# An antibody Fv against urease subunit beta

The starting design is an antibody Fv that sits on a short helix and the adjoining loops of urease subunit beta from Haemophilus influenzae.

Target sequence: MIPGEYQLAEGDILANVGRKTVKIEVTNSGDRPIQVGSHYHFFETNNALKFDRTLARGMRLNVPSGNAVRFEPGEVKSVELVAFGGNQIIYGFHNQIDGKL

Starting design: VH: QVQLVQSGAEVKKPGASVKVSCKAFGYTFTKHYIHWVRQAPGQGLEWVGWIAPSSGQTNYAQKFQGRVTMTRDTSISTAYMELSRLRSDDTAVYYCARKDFDTQALDIWGQGTMVTVSS VL: DIQMTQSPSSVSASVGDRVTIACRASESIGDDLNWYQQRPGKAPQLLIYAASNLESGVPSRFSGSGSGTDFTLTINSLQPEDFATYYCQQVYVYPLTFGGGTKLEIK

Computed backbone of the complex, before any changes:
Amino acid sequence: MIPGEYQLAEGDILANVGRKTVKIEVTNSGDRPIQVGSHYHFFETNNALKFDRTLARGMRLNVPSGNAVRFEPGEVKSVELVAFGGNQIIYGFHNQIDGKL
Amino acid sequence: QVQLVQSGAEVKKPGASVKVSCKAFGYTFTKHYIHWVRQAPGQGLEWVGWIAPSSGQTNYAQKFQGRVTMTRDTSISTAYMELSRLRSDDTAVYYCARKDFDTQALDIWGQGTMVTVSS
Amino acid sequence: DIQMTQSPSSVSASVGDRVTIACRASESIGDDLNWYQQRPGKAPQLLIYAASNLESGVPSRFSGSGSGTDFTLTINSLQPEDFATYYCQQVYVYPLTFGGGTKLEIK
């Protein structure tokens, strides 16, 4: 499975809660630019990006599909993350997509 | 030296509020989240919530939603936790702790603030 | 919420002994598990992060292992200052949750 690819849940009001968002501050502590695409699982981004990774599990950048955010060396940037559909139940993305909702 | 220093012990009656402070030393206060964890006498650790000092954004455990308010003053590197409508089972030591973004762990803890709720 | 279950709840051991403390998560948390030591009357202190990494300044007699749901803290050659309660904690998702603690008494 390619990390960072999830599907947004659809349907009734419960499916729409998959639009949970959070704003985080991200610091690029590395010496090179880091770019993160819209579909990438933000939890798994380059470790030179410093932020609260517990907040990013099951989350991606809230930017249009195909877009990206670039983090310059030393930069502190505020970004908004959005949950994948139904993703508060999808744990262990790296190991498997857990069917537990 | 990196440390978190908390306000002193409090004795309160049921129905009152308490506000505990947590002053950070030796690191850039806005670069790490402050978490609050409590421990009732003889009991384990219970997570209360966090505040992001840069933005003021908070996240609370469901049990405390509606009764807890976390704030900060970045000009004095101080976080606060206020718990309202106190009841006897809120008697606990309240800790602030820094969540480090490298380890993703609570690496620095305040000394704790005893809050006693009794009539 | 992810439940963290520690065992045993308490243990008595002698200086020089090897002690093993178990922690089980109710669902897979990868390696997003930390261990803390709390001496009587003191705040908790970080021992181990990401299941197996020693925090700076922690003696090498402490080690952590495991992934997924089953985790272990091991103390080799127990010392008098190791008398404390030990807590595991998951940081996989919010709310953060702790194990119930293991009280280590040194004879």
């Amino acid at each position: 499975m390619i990390p960072g690819e999830y599907q947004l849940a659809e349907g009734d009001i419960l499916a729409n809660v998959g639009r949970k968002t959070v704003k985080i501050e991200v610091t690029n502590s590395g010496d090179r630019p880091i770019q993160v695409g819209s579909h990438y699982h933000f939890f798994e981004t380059n470790n030179a990006l410093k932020f609260d990774r517990t907040l990013a599990r099951g989350m991606r950048l809230n930017v249009p599909s195909g877009n990206a955010v670039r983090f310059e060396p030393g930069e502190v940037k505020s970004v908004e993350l959005v949950a994948f559909g139904g993703n508060q139940i999808i744990y262990g993305f790296h190991n498997q997509i857990d069917g537990k909702l | 030296q990196v440390q978190l220093v908390q306000s002193g012990a409090e004795v309160k009656k049921p129905g009152a509020s308490v506000k505990v402070s947590c002053k950070a030393f030796g690191y850039t206060f806005t670069k790490h989240y402050i978490h609050w964890v409590r421990q009732a006498p003889g009991q384990g650790l219970e997570w209360v919530g966090w505040i992001a000092p840069s933005s003021g954004q908070t996240n609370y455990a469901q049990k405390f939603q509606g009764r807890v308010t976390m704030t900060r003053d970045t000009s004095i590197s101080t976080a606060y936790m206020e718990l309202s409508r106190l009841r006897s089972d809120d008697t606990a030591v309240y800790y602030c702790a820094r969540k480090d973004f490298d380890t993703q762990a609570l690496d620095i803890w305040g000394q704790g603030t005893m809050v006693t709720v009794s009539s | 919420d992810i439940q963290m279950t520690q065992s045993p709840s308490s243990v008595s051991a002698s200086v020089g002994d090897r002690v093993t403390i178990a922690c089980r998560a109710s669902e897979s948390i990868g390696d997003d598990l930390n261990w803390y030591q709390q001496r009587p009357g003191k705040a908790p202190q970080l021992l181990i992060y990401a299941a197996s990494n020693l925090e700076s300044g922690v003696p090498s007699r402490f080690s952590g292992s495991g992934s997924g749901t089953d985790f272990t803290l091991t103390i080799n050659s127990l010392q008098p200052e190791d008398f404390a309660t030990y807590y595991c904690q998951q940081v996989y998702v919010y709310p953060l949750t702790f194990g119930g603690g293991t009280k280590l008494e040194i004879k």

Every structure and outcome here is a computed prediction, untested by experiment. Residues are numbered sequentially along each chain, without an antibody numbering scheme.

Target D52 lies at the centre of the site, forming a salt bridge with heavy-chain K99 and a hydrogen bond with light-chain Y94. Heavy-chain Y33, W50 and F101 lay their rings against the stretch from target K50 to L55. On the flanks, heavy-chain D102 pairs with target K50 and light-chain D32 with target R57, while heavy-chain S54 reaches target E25 on a nearby strand. Each mutant is made from, and compared with, the best design so far, called the incumbent.

## Heavy-chain W50R and light-chain G30T

Heavy-chain W50, in CDR-H2, rests against target L55, while light-chain G30 has no stable contact. Predicted affinity falls sharply, and the starting design stays. The mutant cannot be placed reliably on the target. A charged arginine is probably a poor substitute for an aromatic ring beside leucine, though losing the flexible glycine may also matter.

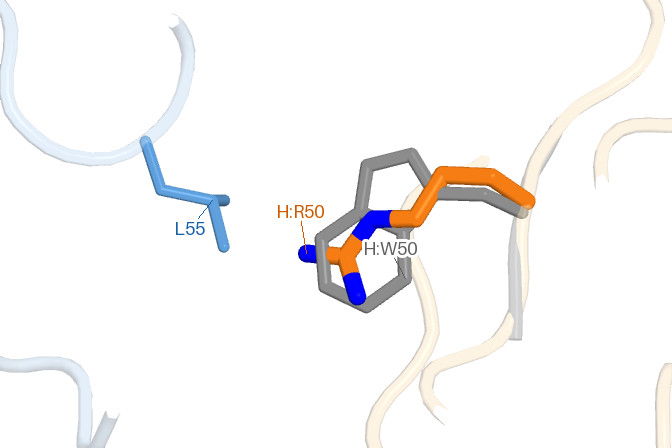
Heavy-chain W50R near target L55, with the old binder overlaid on the new pose, the old side chain gray, the new one orange and the target residue blue. These views use one predicted model apiece and draw its polar contacts as dashes; only those that persist from model to model count as bonds in the text.

## Heavy-chain K99R and light-chain D32E

Heavy-chain K99, in CDR-H3, pairs with target D52 and hydrogen-bonds to T54. Light-chain D32, in CDR-L1, pairs with target R57. Predicted affinity rises, and this mutant becomes the incumbent. Those polar links all survive, and the longer glutamate also lies against target F43. Keeping each charge while extending its reach seems to suit the site, although either mutation could be responsible.

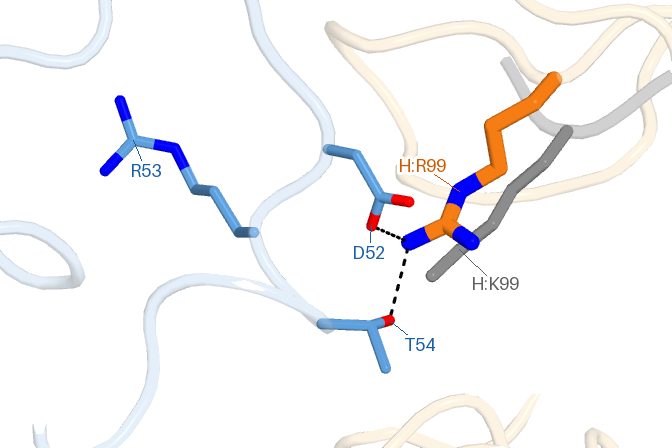
Heavy-chain K99R beside target D52, R53 and T54.

## Heavy-chain D100N and light-chain V93T

Heavy-chain D100, in CDR-H3, has no lasting contact, and light-chain V93, in CDR-L3, only grazes target T54 and R57. Predicted affinity is essentially unchanged, so the incumbent stays. Both replacements remain as peripheral as the originals. Elsewhere, heavy-chain K31 meets target T27 and heavy-chain Y33 bonds to the backbone of target E25, without evident benefit.

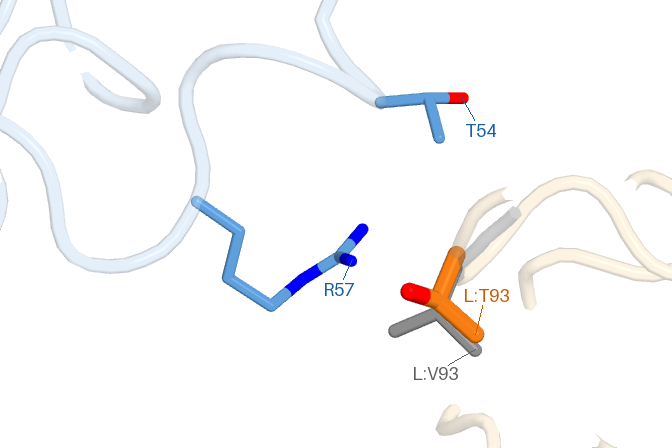
Light-chain V93T beside target T54 and R57.

## Heavy-chain S54K and R99Y, light-chain E32V

In the incumbent, heavy-chain S54 brushes target E25, while heavy-chain R99 and light-chain E32 form salt bridges with target D52 and R57, respectively. Predicted affinity decreases greatly. Tyrosine and valine make only glancing contacts, and heavy-chain Q104 loses its hydrogen bonds to the target backbone. The new lysine pairs with target E25, and light-chain E27 with target R57, but these apparently cannot replace the original bridges.

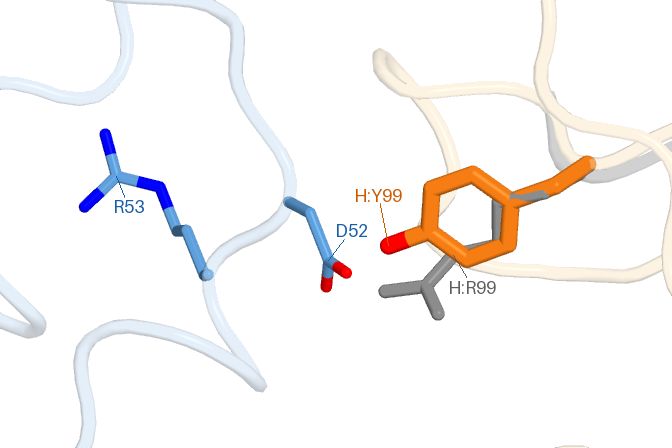
Heavy-chain R99Y near target D52 and R53, with the old binder overlaid on the new pose.

## Heavy-chain S54L and light-chain V93T

Both original residues make only light contact, heavy-chain S54 in CDR-H2 with target E25, and light-chain V93 with target T54 and R57. Predicted affinity increases, and both mutations are carried forward. Leucine settles against target E25 and V76, plausibly covering nonpolar surface that serine cannot reach. It is the likelier contributor, since the threonine adds no contact and earlier appeared in a neutral pair.

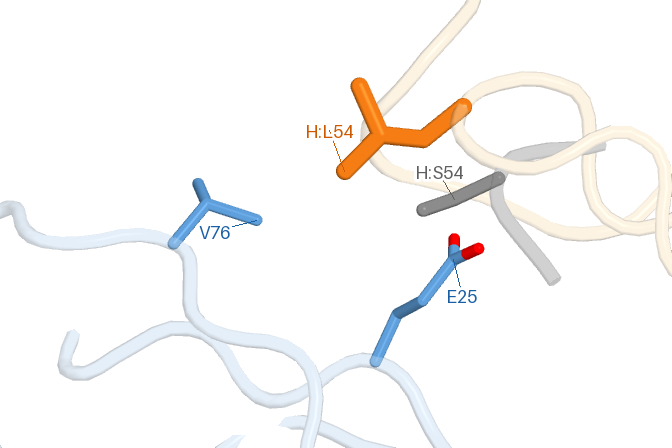
Heavy-chain S54L beside target E25 and V76.

## Heavy-chain A52D, R99S and F101L

Heavy-chain A52 skims target E25. In CDR-H3, R99 holds target D52 and T54, and F101 lies across target K50, F51 and D52. A large fall in predicted affinity follows, and no dependable pose emerges. Serine cannot supply the central salt bridge, leucine lacks the ring's broad face, and the new aspartate may repel target E25. Any of these could contribute.

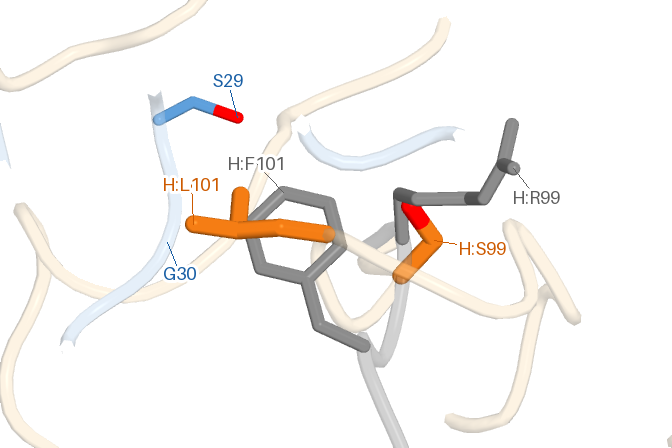
Heavy-chain F101L and R99S near target S29 and G30, with the old binder overlaid on the new pose.

## Heavy-chain A52Y and light-chain V91Q

Heavy-chain A52 sits just within reach of target E25, and light-chain V91 bonds through its backbone to target T54. Predicted affinity falls. The glutamine keeps that bond and the tyrosine presses on target E25, but the Fv shifts. Heavy-chain S55 and Q57 lose their hydrogen bonds to target E25 and K23, as CDR-H2 finds target F93 and Q96. The added bulk may push this loop out of place.

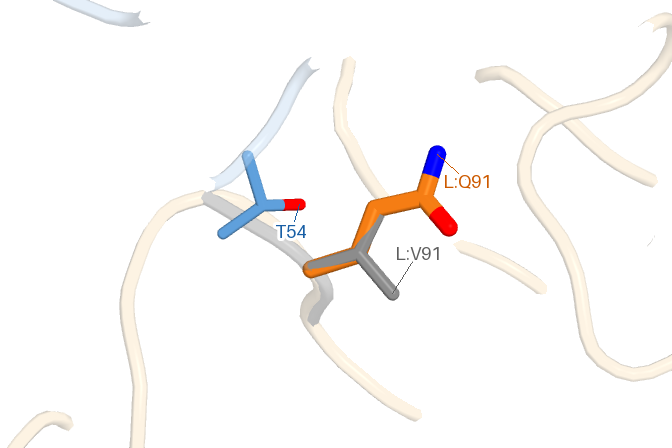
Light-chain V91Q near target T54, with the old binder overlaid on the new pose.

## Heavy-chain R99K, light-chain E32V and L96V

Heavy-chain R99 engages target D52 and T54, light-chain E32 engages target F43 and R57, and light-chain L96 has no regular partner. Predicted affinity decreases. The pose moves, and although lysine preserves the arginine's links, the valine at light-chain position 32 scarcely reaches target R57. That lost salt bridge is a plausible cause, though the other mutations may share the cost.

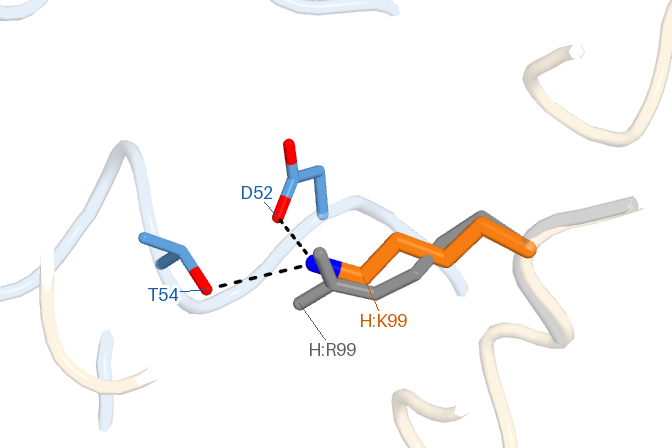
Heavy-chain R99K near target D52 and T54, with the old binder overlaid on the new pose.

## Heavy-chain Q57E and Q104D

Both glutamines hydrogen-bond to the target's main chain, heavy-chain Q57 at target K23 and heavy-chain Q104 at target F51 and R53. Predicted affinity falls steeply, and the mutant's placement is uncertain. An amide can donate hydrogen bonds to backbone carbonyls whereas a carboxylate cannot, which may explain why these acids serve poorly.

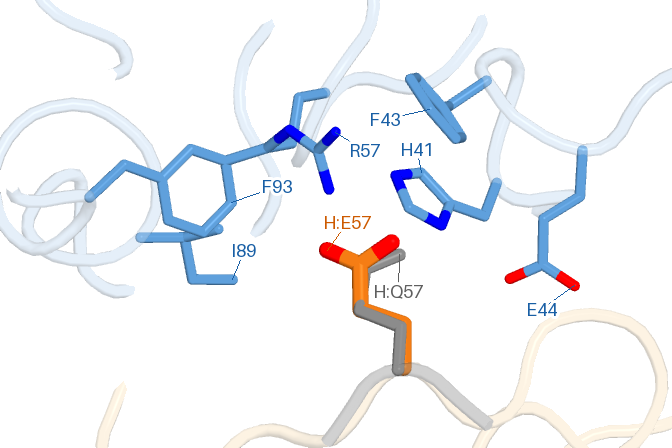
Heavy-chain Q57E near target H41, F43, E44 and R57, with the old binder overlaid on the new pose.

## Heavy-chain L54S and light-chain L96V

Heavy-chain L54 covers target E25 and V76, while light-chain L96 makes no persistent contact. The result is a decrease in predicted affinity. Serine touches and hydrogen-bonds to target E25 but leaves V76, and in the shifted pose heavy-chain S55 loses its bonds to target E25. This suggests that leucine's packing is worth more than serine's hydrogen bond, though an effect of L96V cannot be excluded.

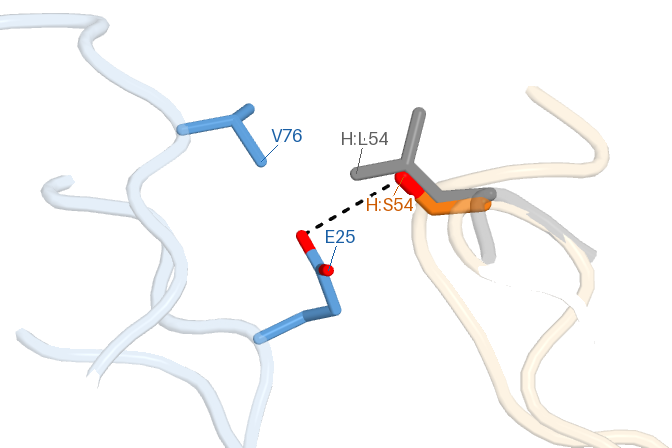
Heavy-chain L54S beside target E25 and V76.

## Heavy-chain L54R, light-chain Y92E and T93N

Heavy-chain L54 rests on target E25 and V76. Light-chain Y92 lies against target R57 and bonds to it through the backbone, while light-chain T93 grazes target T54 and R57. Predicted affinity decreases sharply, with no trustworthy pose. The new charges look complementary to target E25 and R57, but probably fail to repay the loss of leucine and tyrosine packing.

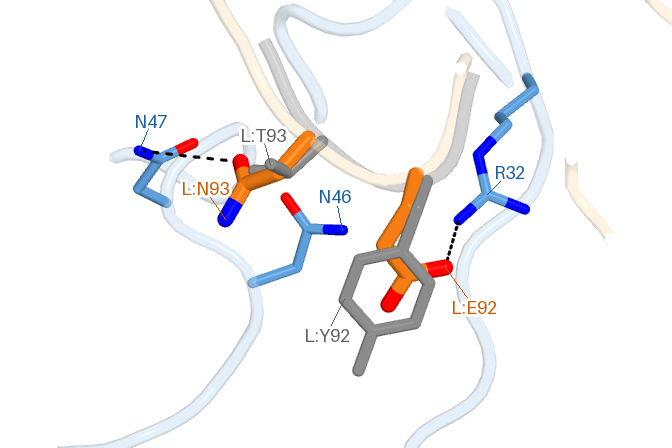
Light-chain Y92E and T93N near target R32, N46 and N47, with the old binder overlaid on the new pose.

## Light-chain E32I and Y92D

Light-chain E32 and Y92 share target R57, the former through a salt bridge and the latter through packing and a backbone hydrogen bond. Predicted affinity falls. Isoleucine retains the glutamate's contact with target F43, and aspartate takes over the salt bridge, but the backbone bond disappears. The position of the acid, and the ring beside it, appear to matter as well as the charge.

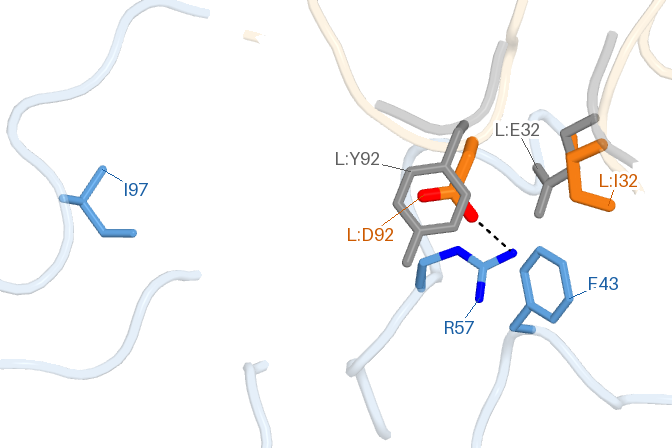
Light-chain Y92D and E32I beside target F43, R57 and I97.

## Heavy-chain L54S and R99K, light-chain D31N

Heavy-chain L54 contacts target E25 and V76, heavy-chain R99 holds target D52 and T54, and light-chain D31 has no stable partner. For this mutant, predicted affinity decreases. Lysine maintains the central links, and heavy-chain N59 and Y60 gain bonds to target Q96. Serine offers only a hydrogen bond to target E25, so the lost leucine packing is the most visible candidate cause.

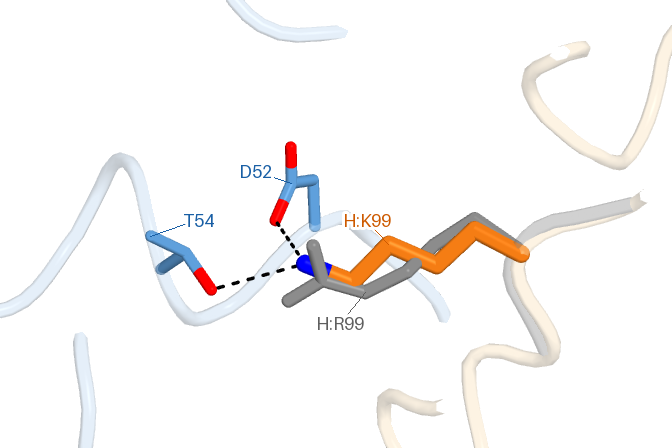
Heavy-chain R99K beside target D52 and T54, with the old binder overlaid on the new pose.

## Heavy-chain H32L, D100N and T103V

H32 lies in CDR-H1, D100 and T103 lie in CDR-H3, and none touches the target consistently. Predicted affinity rises, and all three mutations pass into the incumbent. The new residues make no regular contact either, but the pose adjusts and heavy-chain R99 now packs against target D52. The contacts explain little here, and an indirect effect on loop shape is only a possibility.

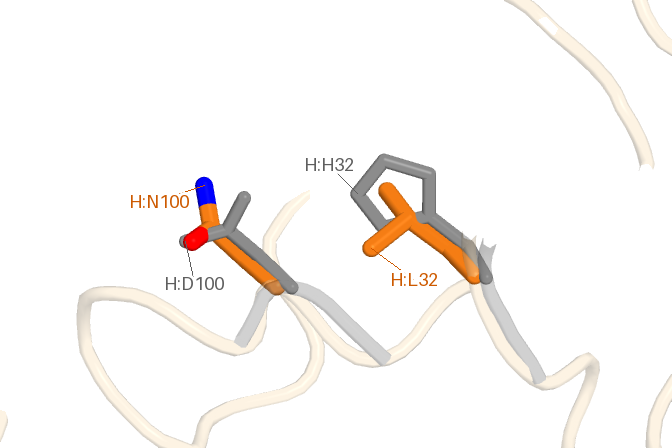
Heavy-chain H32L and D100N, with no target residue close enough to draw.

## Heavy-chain L54S and light-chain E32V

These mutations affect separate flanks, where heavy-chain L54 meets target E25 and V76, and light-chain E32 meets target F43 and R57. Predicted affinity falls. Serine bonds to target E25, but the Fv moves and heavy-chain Y33 loses its hold on that residue. Valine merely brushes target R57. Weaker strand packing and the missing salt bridge probably both count.

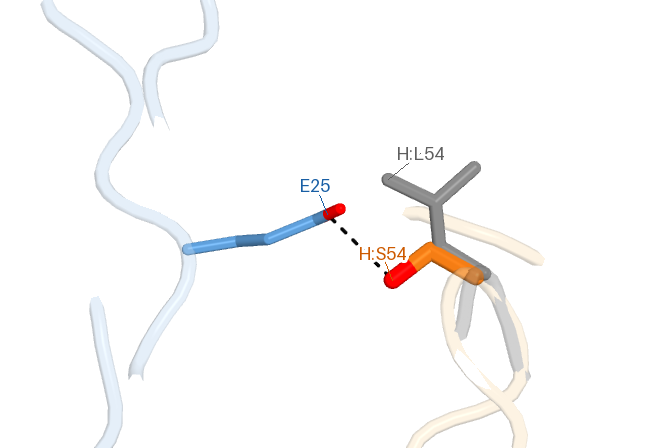
Heavy-chain L54S near target E25, with the old binder overlaid on the new pose.

## Light-chain E32Y, Y92Q and Y94N

Light-chain E32 and Y92 hold target R57, while light-chain Y94 bonds to target D52 and lies against D52, T54 and L55. There is a large decrease in predicted affinity, and the binding geometry is unresolved. Removing the acid together with both CDR-L3 rings likely dismantles much of the light-chain interface.

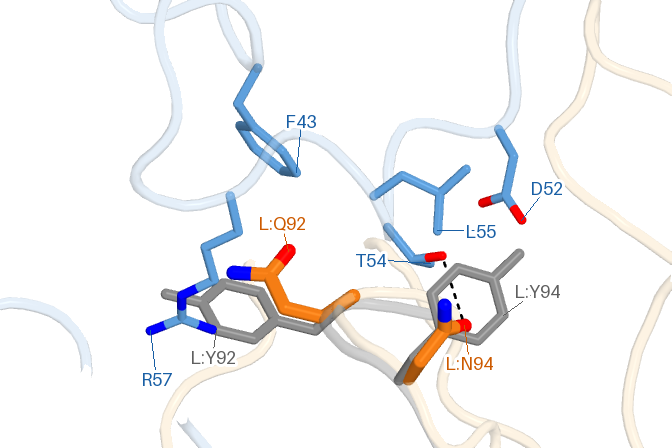
Light-chain Y94N and Y92Q near target D52, T54, L55 and R57, with the old binder overlaid on the new pose.

## Heavy-chain F101S and Q104Y, light-chain Y94F

Heavy-chain F101 covers target K50 through D52, heavy-chain Q104 bonds to the adjacent target backbone, and light-chain Y94 bonds to target D52. Predicted affinity falls far below the incumbent's, and no convincing pose is found. The loss plausibly reflects some combination of the missing ring, amide and hydroxyl, all of which serve the same short target segment.

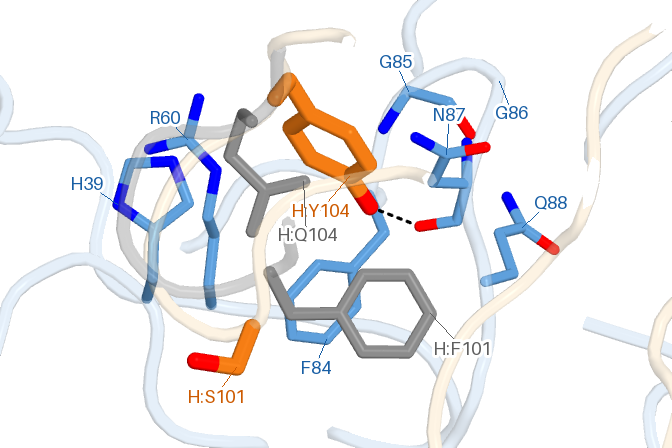
Heavy-chain Q104Y and F101S near target H39, R60 and F84 through Q88, with the old binder overlaid on the new pose.

## Heavy-chain Q57E and light-chain Y94T

Heavy-chain Q57 bonds to the backbone of target K23, and light-chain Y94 spans target D52, T54 and L55. Predicted affinity decreases steeply. In the altered pose, glutamate hardly meets target K23, threonine only skims target T54 and L55, and heavy-chain L54 leaves target V76. Threonine seems too short to reach target D52, and glutamate lacks the amide's hydrogen-bond donor.

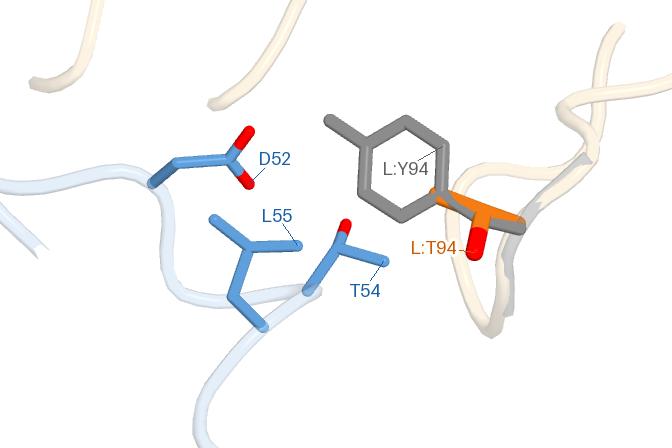
Light-chain Y94T beside target D52, T54 and L55.

## Heavy-chain R99K and light-chain T93V

Heavy-chain R99 packs and pairs with target D52 and bonds to target T54, which light-chain T93 touches lightly. Predicted affinity falls, and the incumbent stands. Lysine makes the same kinds of contact and valine remains peripheral, so the local contacts do not explain the result. The Fv shifts, however, taking heavy-chain Y33 off target E25 and heavy-chain L54 off target V76. Arginine, threonine or both may help set its orientation.

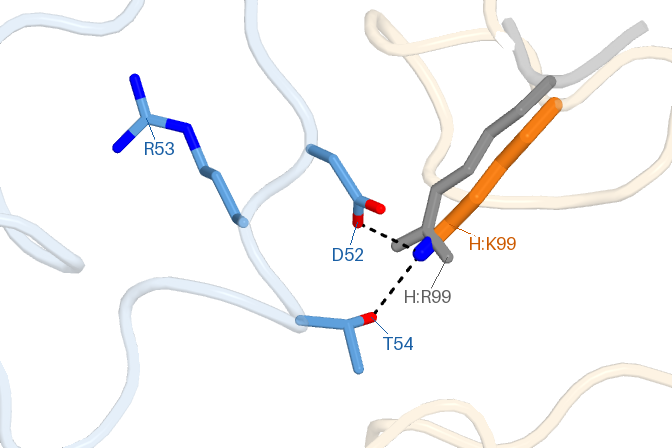
Heavy-chain R99K beside target D52, R53 and T54.

## The final design and what the target favors

The best design overall carries heavy-chain H32L, S54L, K99R, D100N and T103V with light-chain D32E and V93T. Its predicted affinity is far above that of the starting design, and its interface is modelled with confidence.

Final design: VH: QVQLVQSGAEVKKPGASVKVSCKAFGYTFTKLYIHWVRQAPGQGLEWVGWIAPLSGQTNYAQKFQGRVTMTRDTSISTAYMELSRLRSDDTAVYYCARRNFDVQALDIWGQGTMVTVSS VL: DIQMTQSPSSVSASVGDRVTIACRASESIGDELNWYQQRPGKAPQLLIYAASNLESGVPSRFSGSGSGTDFTLTINSLQPEDFATYYCQQVYTYPLTFGGGTKLEIK

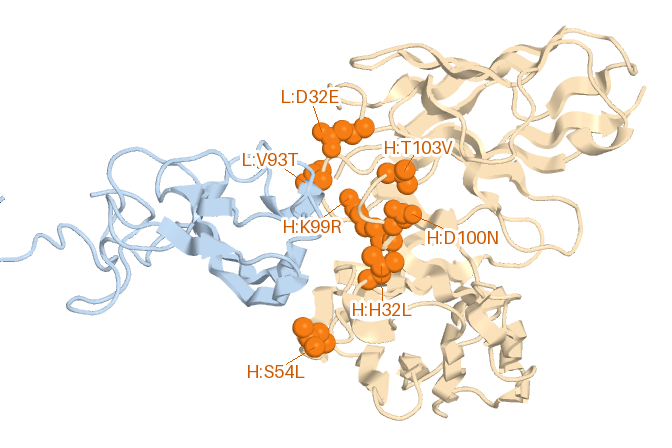
The whole final complex, with the target pale blue, the binder pale orange and side chains that differ from the start as orange spheres.

The predictions favor a binder that surrounds target K50 through R57 with matched charges and aromatic rings. Target D52 is best served by a cation at heavy-chain position 99, preferably arginine, and a tyrosine at light-chain position 94. Target R57 favors glutamate at light-chain position 32 beside tyrosine at light-chain position 92. Heavy-chain Y33, W50 and F101 supply further aromatic packing, and heavy-chain D102 answers target K50.

Along the target's strands, the predictions favor leucine at heavy-chain position 54 against target E25 and V76, with heavy-chain S55 hydrogen-bonding alongside and a small residue at heavy-chain position 52. Glutamines at heavy-chain positions 57 and 104 suit the exposed target backbone.

Since every mutant combines mutations, these preferences are inferences. Taken together, the predictions argue against stripping the interface rings, turning the backbone-binding amides into acids, or trading the established salt bridges to target D52 and R57 for new charge pairs elsewhere.